Sequence changes in a nanobody against a small secreted fungal protein

The binder covered a mostly helical surface on a small secreted protein from Pezizomycotina. That surface comprised two stretches of the target chain, far apart in sequence, and the loop following the second. It was largely polar, with a few aliphatic side chains among the charged and amide groups. All structures and outcomes described here were computed rather than measured, so the effects on binding are predictions that may be mistaken.

Target sequence: MHFMKITAFLFLTSAAGVLAAPTNAIIRRGAARTFAELSISSGTAGNAEAEAKAVFPTPSDLASVSSDDLDTLKTERETAEDAETDGFNPAIDDATDDATKTALQNGKIKNKVLKLTGEVLALKIAQAQGDENADKIAEEQEKLDTNIQLDKEAAGQESQTVDFDGN

Starting nanobody: QVQLVESGGGLVQAGGTLKLSCAASGSISSIYIMAWYRQAPGKQRELVASISSDGTTYYADSVKGRFTISKDNAENTLYLRMNSLKPEDTAVYYCKALRWDGSDINRYWGQGTQVTVSS

Here is the predicted structure of the unmutated complex.
């Protein structure tokens, strides 16, 4: 019998909370997530848009995003980019069977949705803070929309992530 | 280069059945997903169904249980069997193929076939 110890942990955490403090953007200062923490590529294709938005939620006030939080977002987007070039692409090239290659390609498409969601958000934040980004935003949004559609076409298929240590 | 040619559209009464075909030719050995889309007048093109090379299928909620996607690999032909057709199924139906190109994906579209469902 596979025993779950969840009750023991929950039992030890029976702290009473009243109404929560203000609900704000919850980006931890100075702590970029690893690719393993960011990745939406494992599991099933078809829901990458919603999954990416959960990883990179849109703040209620873009102009108020701190420079530290914007830098963290950019770093996390770069981690996803590096996972494409150094993780997914070599893994796809090395795959010897069609099922593995397809699952990795599905994972790469989900990772592109993640990366482009972060990219478009970073550009929108910078624009709200004074940058002229409208043409770049439109360009990256078109790429994002394309990959969202590719993910939907693969809905229900297996999707694989890669082991990537994005230093 | 992939060429896709749809056929089998036409006029049908509500409740009726149609079977669409899409013949694929050219560089087809690395096609890994084929799909049917449709576009009703004044609407965006929408995904109807897809099939992967391993046989995994997807159906939009609006057609699930009524439409069946299948592929004949020997004839390189994609099918859409449409049962219990409704007037809202009236659209141009397009075949789409996704083909590997190294680590990139090429996308190919057919010219479309008209389906009209009369009440």
């Amino acid at each position: 019998m596979h025993f779950m110890k969840i009750t023991a942990f929950l039992f030890l955490t029976s702290a009473a909370g009243v109404l929560a403090a203000p609900t704000n953007a919850i980006i931890r200062r100075g702590a970029a997530r690893t690719f393993a923490e960011l990745s939406i590529s494992s599991g099933t294709a078809g829901n990458a848009e919603a999954e990416a938005k959960a990883v990179f939620p849109t703040p209620s006030d873009l102009a108020s995003v701190s420079s530290d939080d914007l830098d963290t977002l950019k770093t996390e987007r770069e981690t996803a980019e590096d996972a494409e070039t150094d993780g997914f692409n070599p893994a796809i090239d090395d795959a010897t069977d069609d099922a593995t290659k397809t699952a990795l390609q599905n994972g790469k498409i989900k990772n592109k949705v993640l990366k482009l969601t972060g990219e478009v958000l970073a550009l929108k934040i910078a624009q709200a803070q004074g940058d002229e980004n409208a043409d770049k935003i439109a360009e990256e949004q078109e790429k994002l929309d394309t990959n969202i559609q590719l993910d939907k076409e693969a809905a229900g298929q297996e999707s694989q992530t890669v082991d990537f240590d994005g230093n | 280069q992939v060429q896709l040619v749809e056929s089998g559209g036409g006029l049908v009464q509500a409740g009726g059945t149609l079977k669409l075909s899409c013949a694929a030719s050219g560089s087809i050995s690395s096609i890994y997903i084929m799909a049917w889309y449709r576009q009703a007048p004044g609407k965006q093109r929408e995904l109807v169904a897809s099939i992967s090379s391993d046989g995994t299928t997807y159906y939009a909620d609006s057609v699930k249980g009524r439409f069946t996607i299948s592929k004949d690999n020997a004839e390189n032909t994609l099918y859409l069997r449409m049962n219990s057709l409704k007037p809202e199924d009236t659209a141009v139906y397009y075949c789409k193929a996704l083909r590997w190109d190294g680590s990139d994906i090429n996308r190919y579209w057919g010219q479309g076939t008209q389906v009209t469902v009369s009440s």

Residues are numbered sequentially along each chain, without an antibody numbering scheme. In the starting model, the binder's CDR3 reached the target's first stretch, from N89 to K108 and I109, and also met L150 in the second. Target E153 was surrounded by binder Y37, L47, S50, K96 and L98, while CDR2 lay along the target loop from A155 to Q157. In each round a script mutated the best design so far, called the baseline, and the variant was compared with it.

Round 1 introduced T57D in CDR2, and the binder was expected to bind about as tightly as before. The threonine had only grazed target A155, and the aspartate did the same. A position so marginal to the interface apparently had room for a negative charge but nothing to gain from it. The baseline stayed as it was.

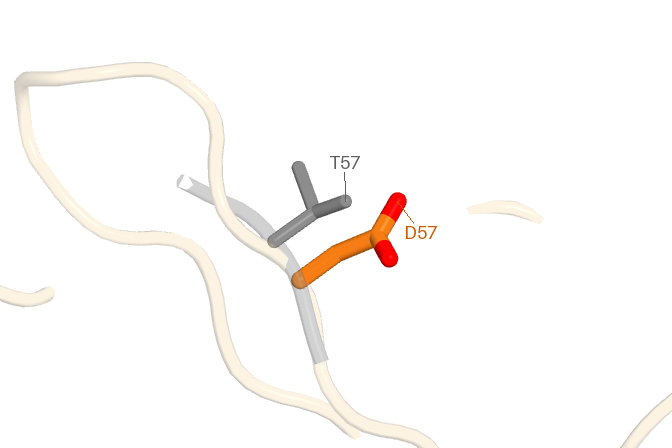
Close-up of T57D, with the old side chain in gray and the new one in orange; target residues, blue in these close-ups, were too distant to be drawn here. These views use one predicted model apiece and draw its polar contacts as dashes; the text goes by what most predictions agree on, which may be fewer bonds.

Round 2 combined Y58I in CDR2 with R107N in CDR3. Computationally, this variant compared very unfavorably with the baseline. Binder Y58 had rested against target A155, and binder R107 against target L150, but the variant could not be placed on the target reliably. A branched isoleucine and a short asparagine may have been unable to cover the same surfaces, though the effects of the two could not be separated. Neither was kept.

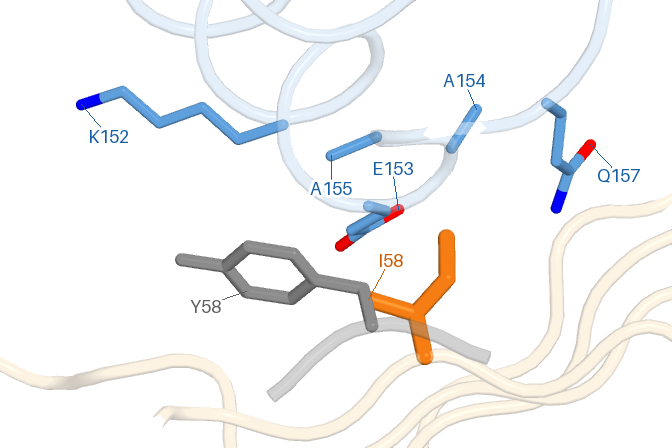
Close-up of Y58I, with target K152, E153, A154, A155 and Q157.

Round 3 made S103D in CDR3, which appeared in the models to compromise binding. The serine had sat against target N89, with backbone hydrogen bonds to target Q105 and K108. The aspartate variant gave no dependable model of the complex. Although the nearby lysine might have welcomed an acid, target D93 was also close, so charge repulsion or crowding was a plausible cause. The serine was retained.

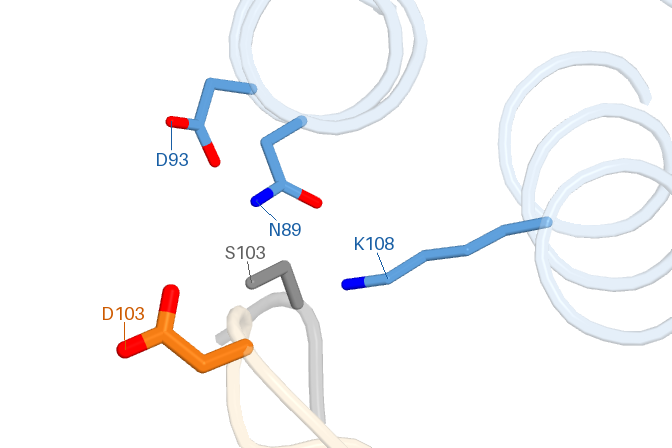
Close-up of S103D, with target N89, D93 and K108.

Round 4 paired S52G and D54S in CDR2, and the computed verdict was improved binding. Binder S52 had leaned on target Q157, which the glycine only brushed, and position 54 had no consistent contact before or after. Farther away, binder G102 gained a backbone hydrogen bond to target Q105. The local contacts did not explain the gain. Glycine may have let the loop settle differently, or removing an acid may have helped near an acidic target, but neither mutation was tested alone. Both entered the baseline.

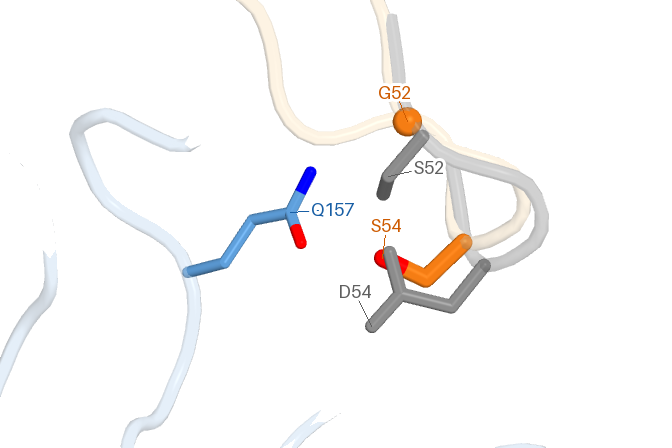
Close-up of S52G and D54S, with target Q157.

In round 5, with Y32F in CDR1, the binder was expected to bind less tightly. The tyrosine had made light contact with target T102 and N106, whereas the phenylalanine reached only T102. The two side chains differ by a hydroxyl, which suggested that a polar tip suited this polar part of the helix, even though the baseline showed no hydrogen bond from it. Y32 stayed.

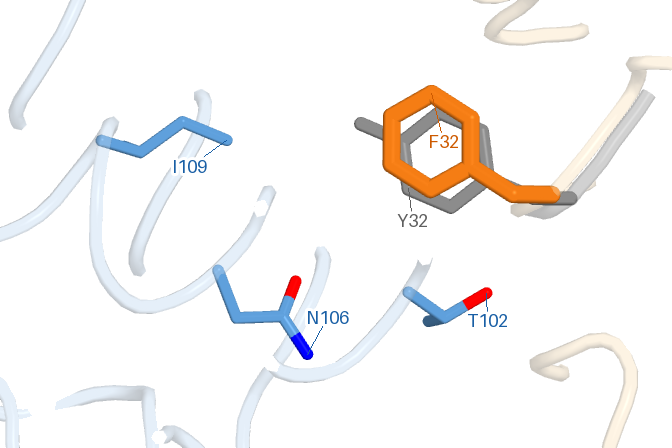
Close-up of Y32F, with target T102, N106 and I109.

Round 6 brought together Y58D in CDR2 and G102A in CDR3, and the variant bound far less favorably than the baseline in the calculations. Binder Y58 had covered target A155, and the backbone of binder G102 had bonded to target Q105. No trustworthy placement emerged for the variant. Aspartate put a charge beside a nonpolar contact, and alanine restricted a backbone that may have needed glycine's freedom. Either or both could have been responsible, and both were dropped.

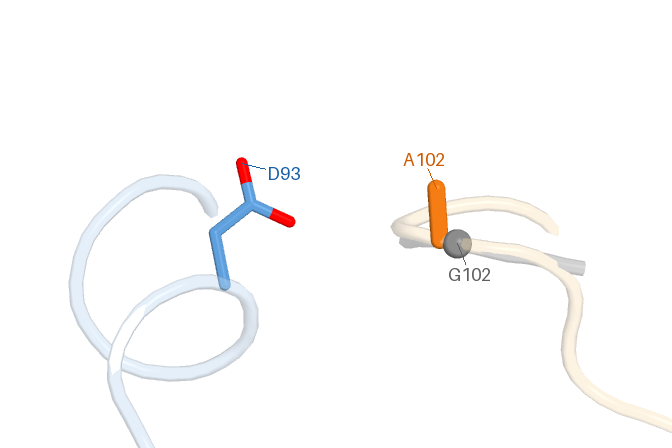
Close-up of G102A, with target D93.

Round 7 tested L98I in CDR3, which appeared to weaken predicted binding. Like the leucine, the isoleucine lay against target L150 and E153, but its surroundings shifted. Binder I105 picked up target L150 and lost target I109, and the bond from binder G102 to target Q105 disappeared. Moving the side-chain branch closer to the backbone probably altered how CDR3 sat, even with size and hydrophobicity preserved. The baseline kept its leucine.

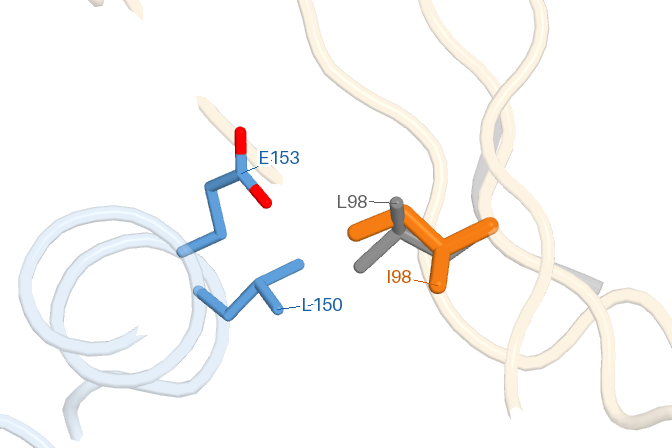
Close-up of L98I, with target L150 and E153.

Round 8 made T56N in CDR2, and the predicted verdict was greatly reduced binding. The threonine had fitted against target G156 and Q157, while the asparagine made only glancing contact with them. Framework residue Y37 of the binder also lost its hydrogen bond to target Q149. Threonine's compact, branched shape seemed to seat CDR2 on the target loop, and loosening that fit may have affected the framework too. The mutation was discarded.

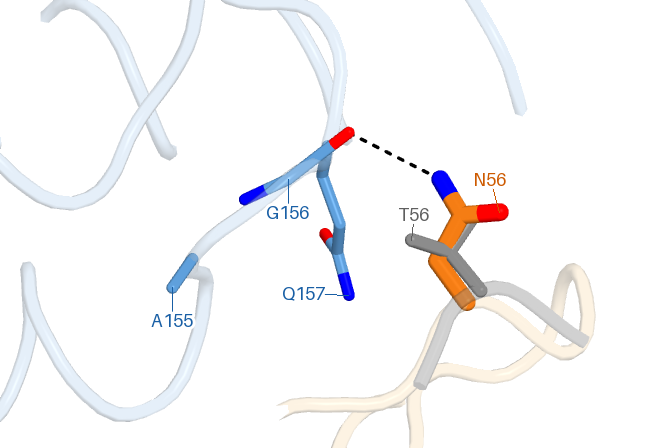
Close-up of T56N, with target A155, G156 and Q157.

In round 9, with Y58F alone, the binder was expected to bind about as tightly as the baseline. Phenylalanine maintained the contact with target A155, so the tyrosine hydroxyl seemed dispensable here. The backbone bond from binder G102 to target Q105 was lost at no evident cost, which argued against that bond alone explaining earlier outcomes. The baseline was unchanged.

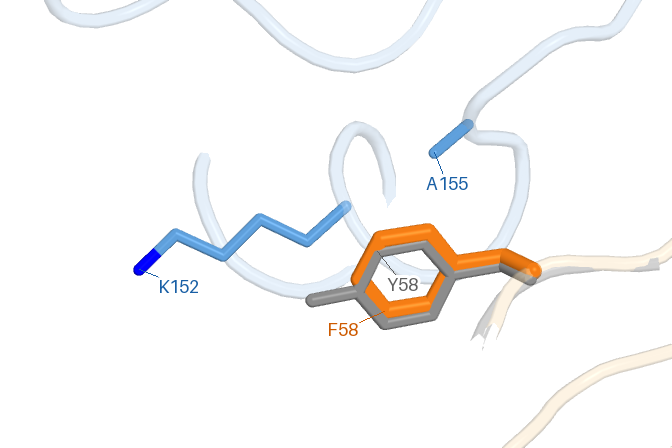
Close-up of Y58F, with target K152 and A155.

Round 10 introduced W100Q in CDR3, and computationally this binder compared favorably with the baseline. The tryptophan had lain against target T102 and Q105. The glutamine contacted target K101 and Q105 and formed a hydrogen bond to the K101 backbone. Binder Y32 now pressed against target T102 and binder I105 against target Q105, while the G102 bond was lost. Removing the bulky indole may have allowed these neighbors closer to the helix. W100Q was carried forward.

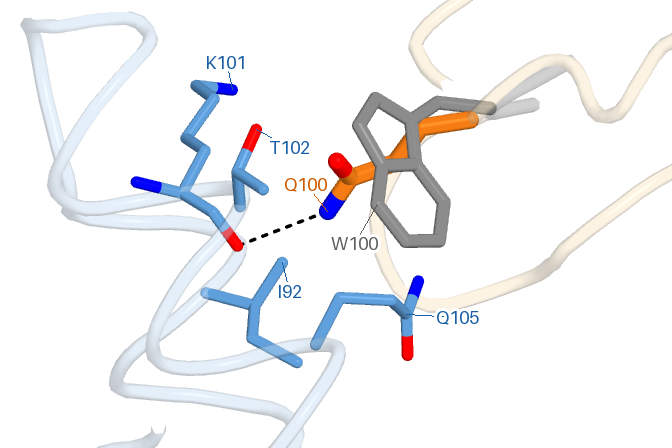
Close-up of W100Q, with target I92, K101, T102 and Q105.

Round 11 changed the same position with Q100F, which appeared in the models to boost binding further. The phenylalanine gave up the hydrogen bond but spanned target K101, T102 and Q105. Binder D104 gained a salt bridge to target K108, and binder I105 exchanged target I109 for L150. Since both replacements outperformed tryptophan, the site seemed to prefer something smaller than an indole, with a single ring covering the nonpolar parts of these side chains better than an amide. F100 joined the baseline.

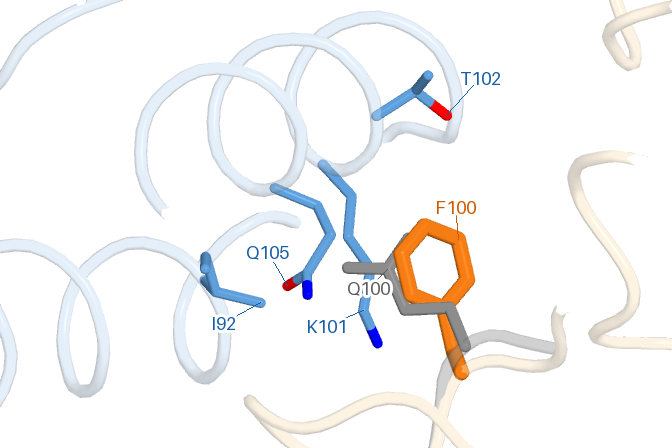
Close-up of Q100F, with target I92, K101, T102 and Q105.

Round 12 tried I105L in CDR3, and the computed verdict was essentially unchanged binding. The isoleucine had touched target Q105 and L150, and the leucine kept only Q105. Binder Y32 gained a hydrogen bond to target N106 and closer contact with N106 and I109. Meanwhile, binder Y37 no longer rested on target Q149, nor binder R107 on target L150. Gains on one helical stretch apparently offset losses on the other, and I105 remained.

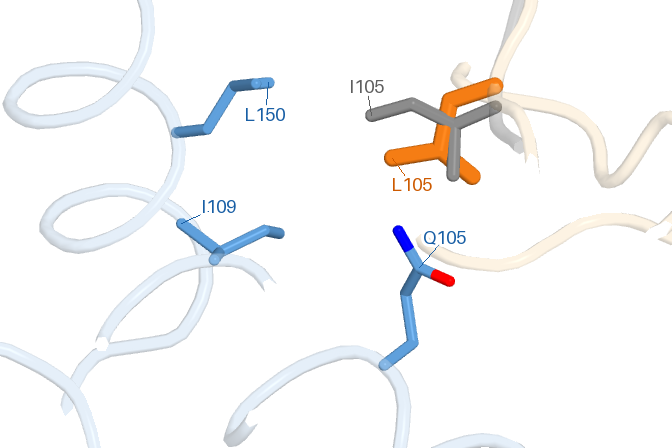
Close-up of I105L, with target Q105, I109 and L150.

In round 13, with L98F, the binder was expected to bind much less tightly. The leucine had nestled against target L150, and with phenylalanine the position of the binder became uncertain. The rigid ring was probably too large for the space beside target L150 and E153. Together with the isoleucine result, this pointed to a site that depended on shape as well as hydrophobicity. The mutation was not kept.

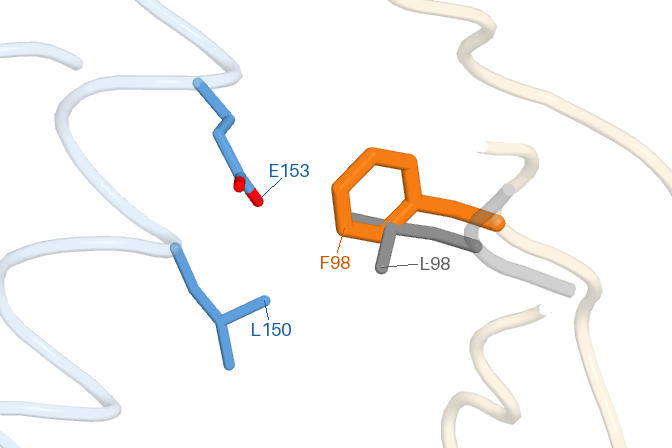
Close-up of L98F, with target L150 and E153.

Round 14 combined S50D in CDR2 with L98N in CDR3, and the computed binding compared very unfavorably with the baseline. Binder S50 had lain against target E153 and hydrogen bonded to its backbone, while binder L98 had met target L150. The variant yielded no reliable complex. Aspartate would have placed an acid beside a glutamate, and asparagine would have replaced a hydrophobic contact with a polar group. Both were plausible liabilities, their shares unknown, and both were rejected.

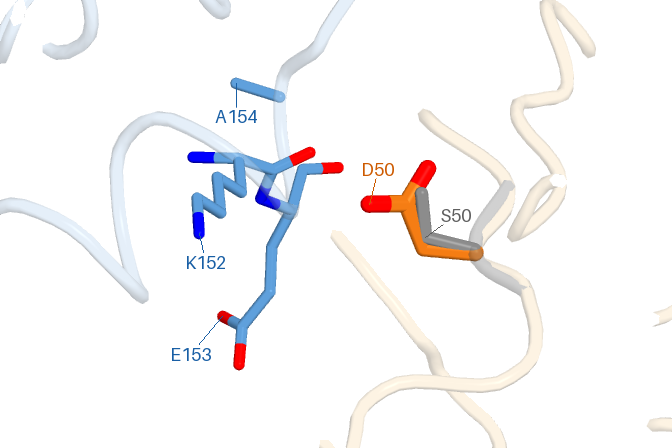
Close-up of S50D, with the variant laid onto the earlier design's pose and target K152, E153 and A154 drawn.

Round 15 made Y58N, which appeared to be neutral for predicted binding. Asparagine still rested against target A155, as tyrosine had, so an aromatic ring was evidently not required. This left open whether the losses in rounds 2 and 6 came from isoleucine and aspartate at this position or from the accompanying mutations. The baseline kept Y58.

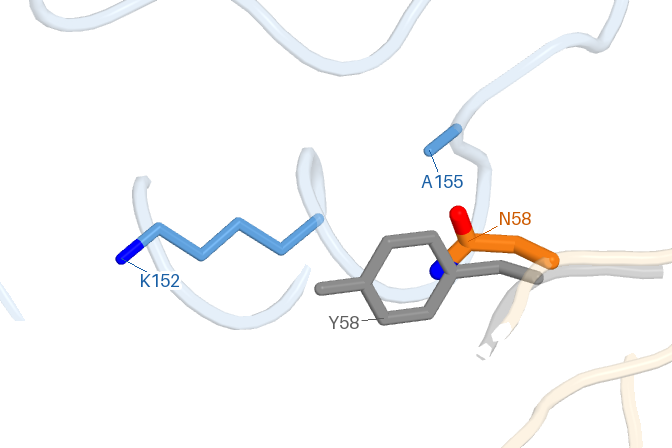
Close-up of Y58N, with target K152 and A155.

Round 16 tested D104E in CDR3, and the predicted verdict was little or no change in binding. Both acids formed a salt bridge with target K108. The flexible lysine could presumably accommodate either length, so the additional methylene offered no advantage. D104 was retained.

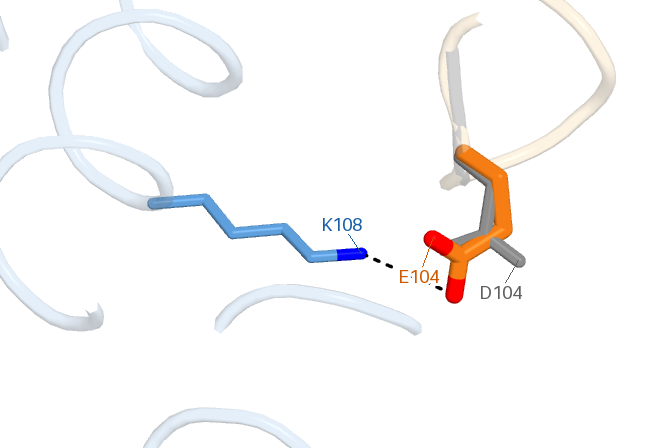
Close-up of D104E, with target K108.

The best design overall was the one from round 11, which differed from the start by S52G, D54S and W100F. It was predicted to bind far better than the starting nanobody, and its interface was modelled with confidence.

Final nanobody: QVQLVESGGGLVQAGGTLKLSCAASGSISSIYIMAWYRQAPGKQRELVASIGSSGTTYYADSVKGRFTISKDNAENTLYLRMNSLKPEDTAVYYCKALRFDGSDINRYWGQGTQVTVSS

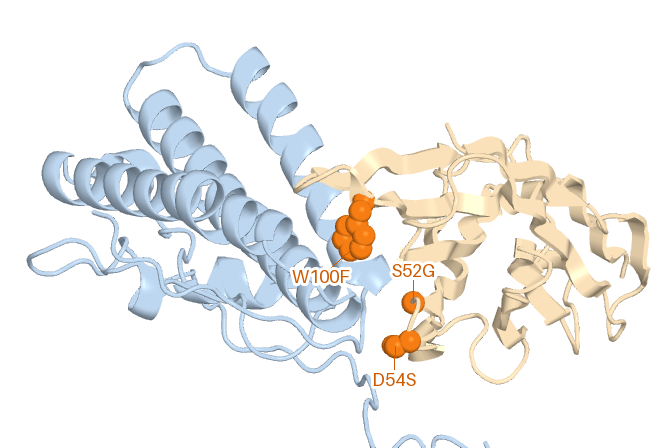
The whole final complex, with the target in pale blue, the binder in pale orange and the side chains that differ from the start as orange spheres.

On the target's first stretch, the predictions favored phenylalanine at binder position 100, lying across target K101, T102 and Q105, over glutamine and both over tryptophan. They preferred tyrosine to phenylalanine at binder position 32, and serine to aspartate at binder position 103, where the final backbone bonded to target D93 and K108. Either acid at binder position 104 could pair with target K108, and either isoleucine or leucine served at binder position 105.

On the second stretch, the predictions favored leucine at binder position 98 against target L150, with both earlier branching and an aromatic ring to be avoided. Target E153 remained held by a hydrogen bond from binder Y37, a salt bridge from binder K96 and a bond from binder S50 to its backbone, although none of these residues was mutated alone. Along the target loop, the models strongly preferred threonine to asparagine at binder position 56 and favored G52 with S54 as a pair, while binder position 57 tolerated aspartate and position 58 accepted tyrosine, phenylalanine or asparagine. Overall, the predictions favored closely fitting side chains of moderate size at binder positions 56, 98 and 100, and caution about adding acids near target D93 or E153.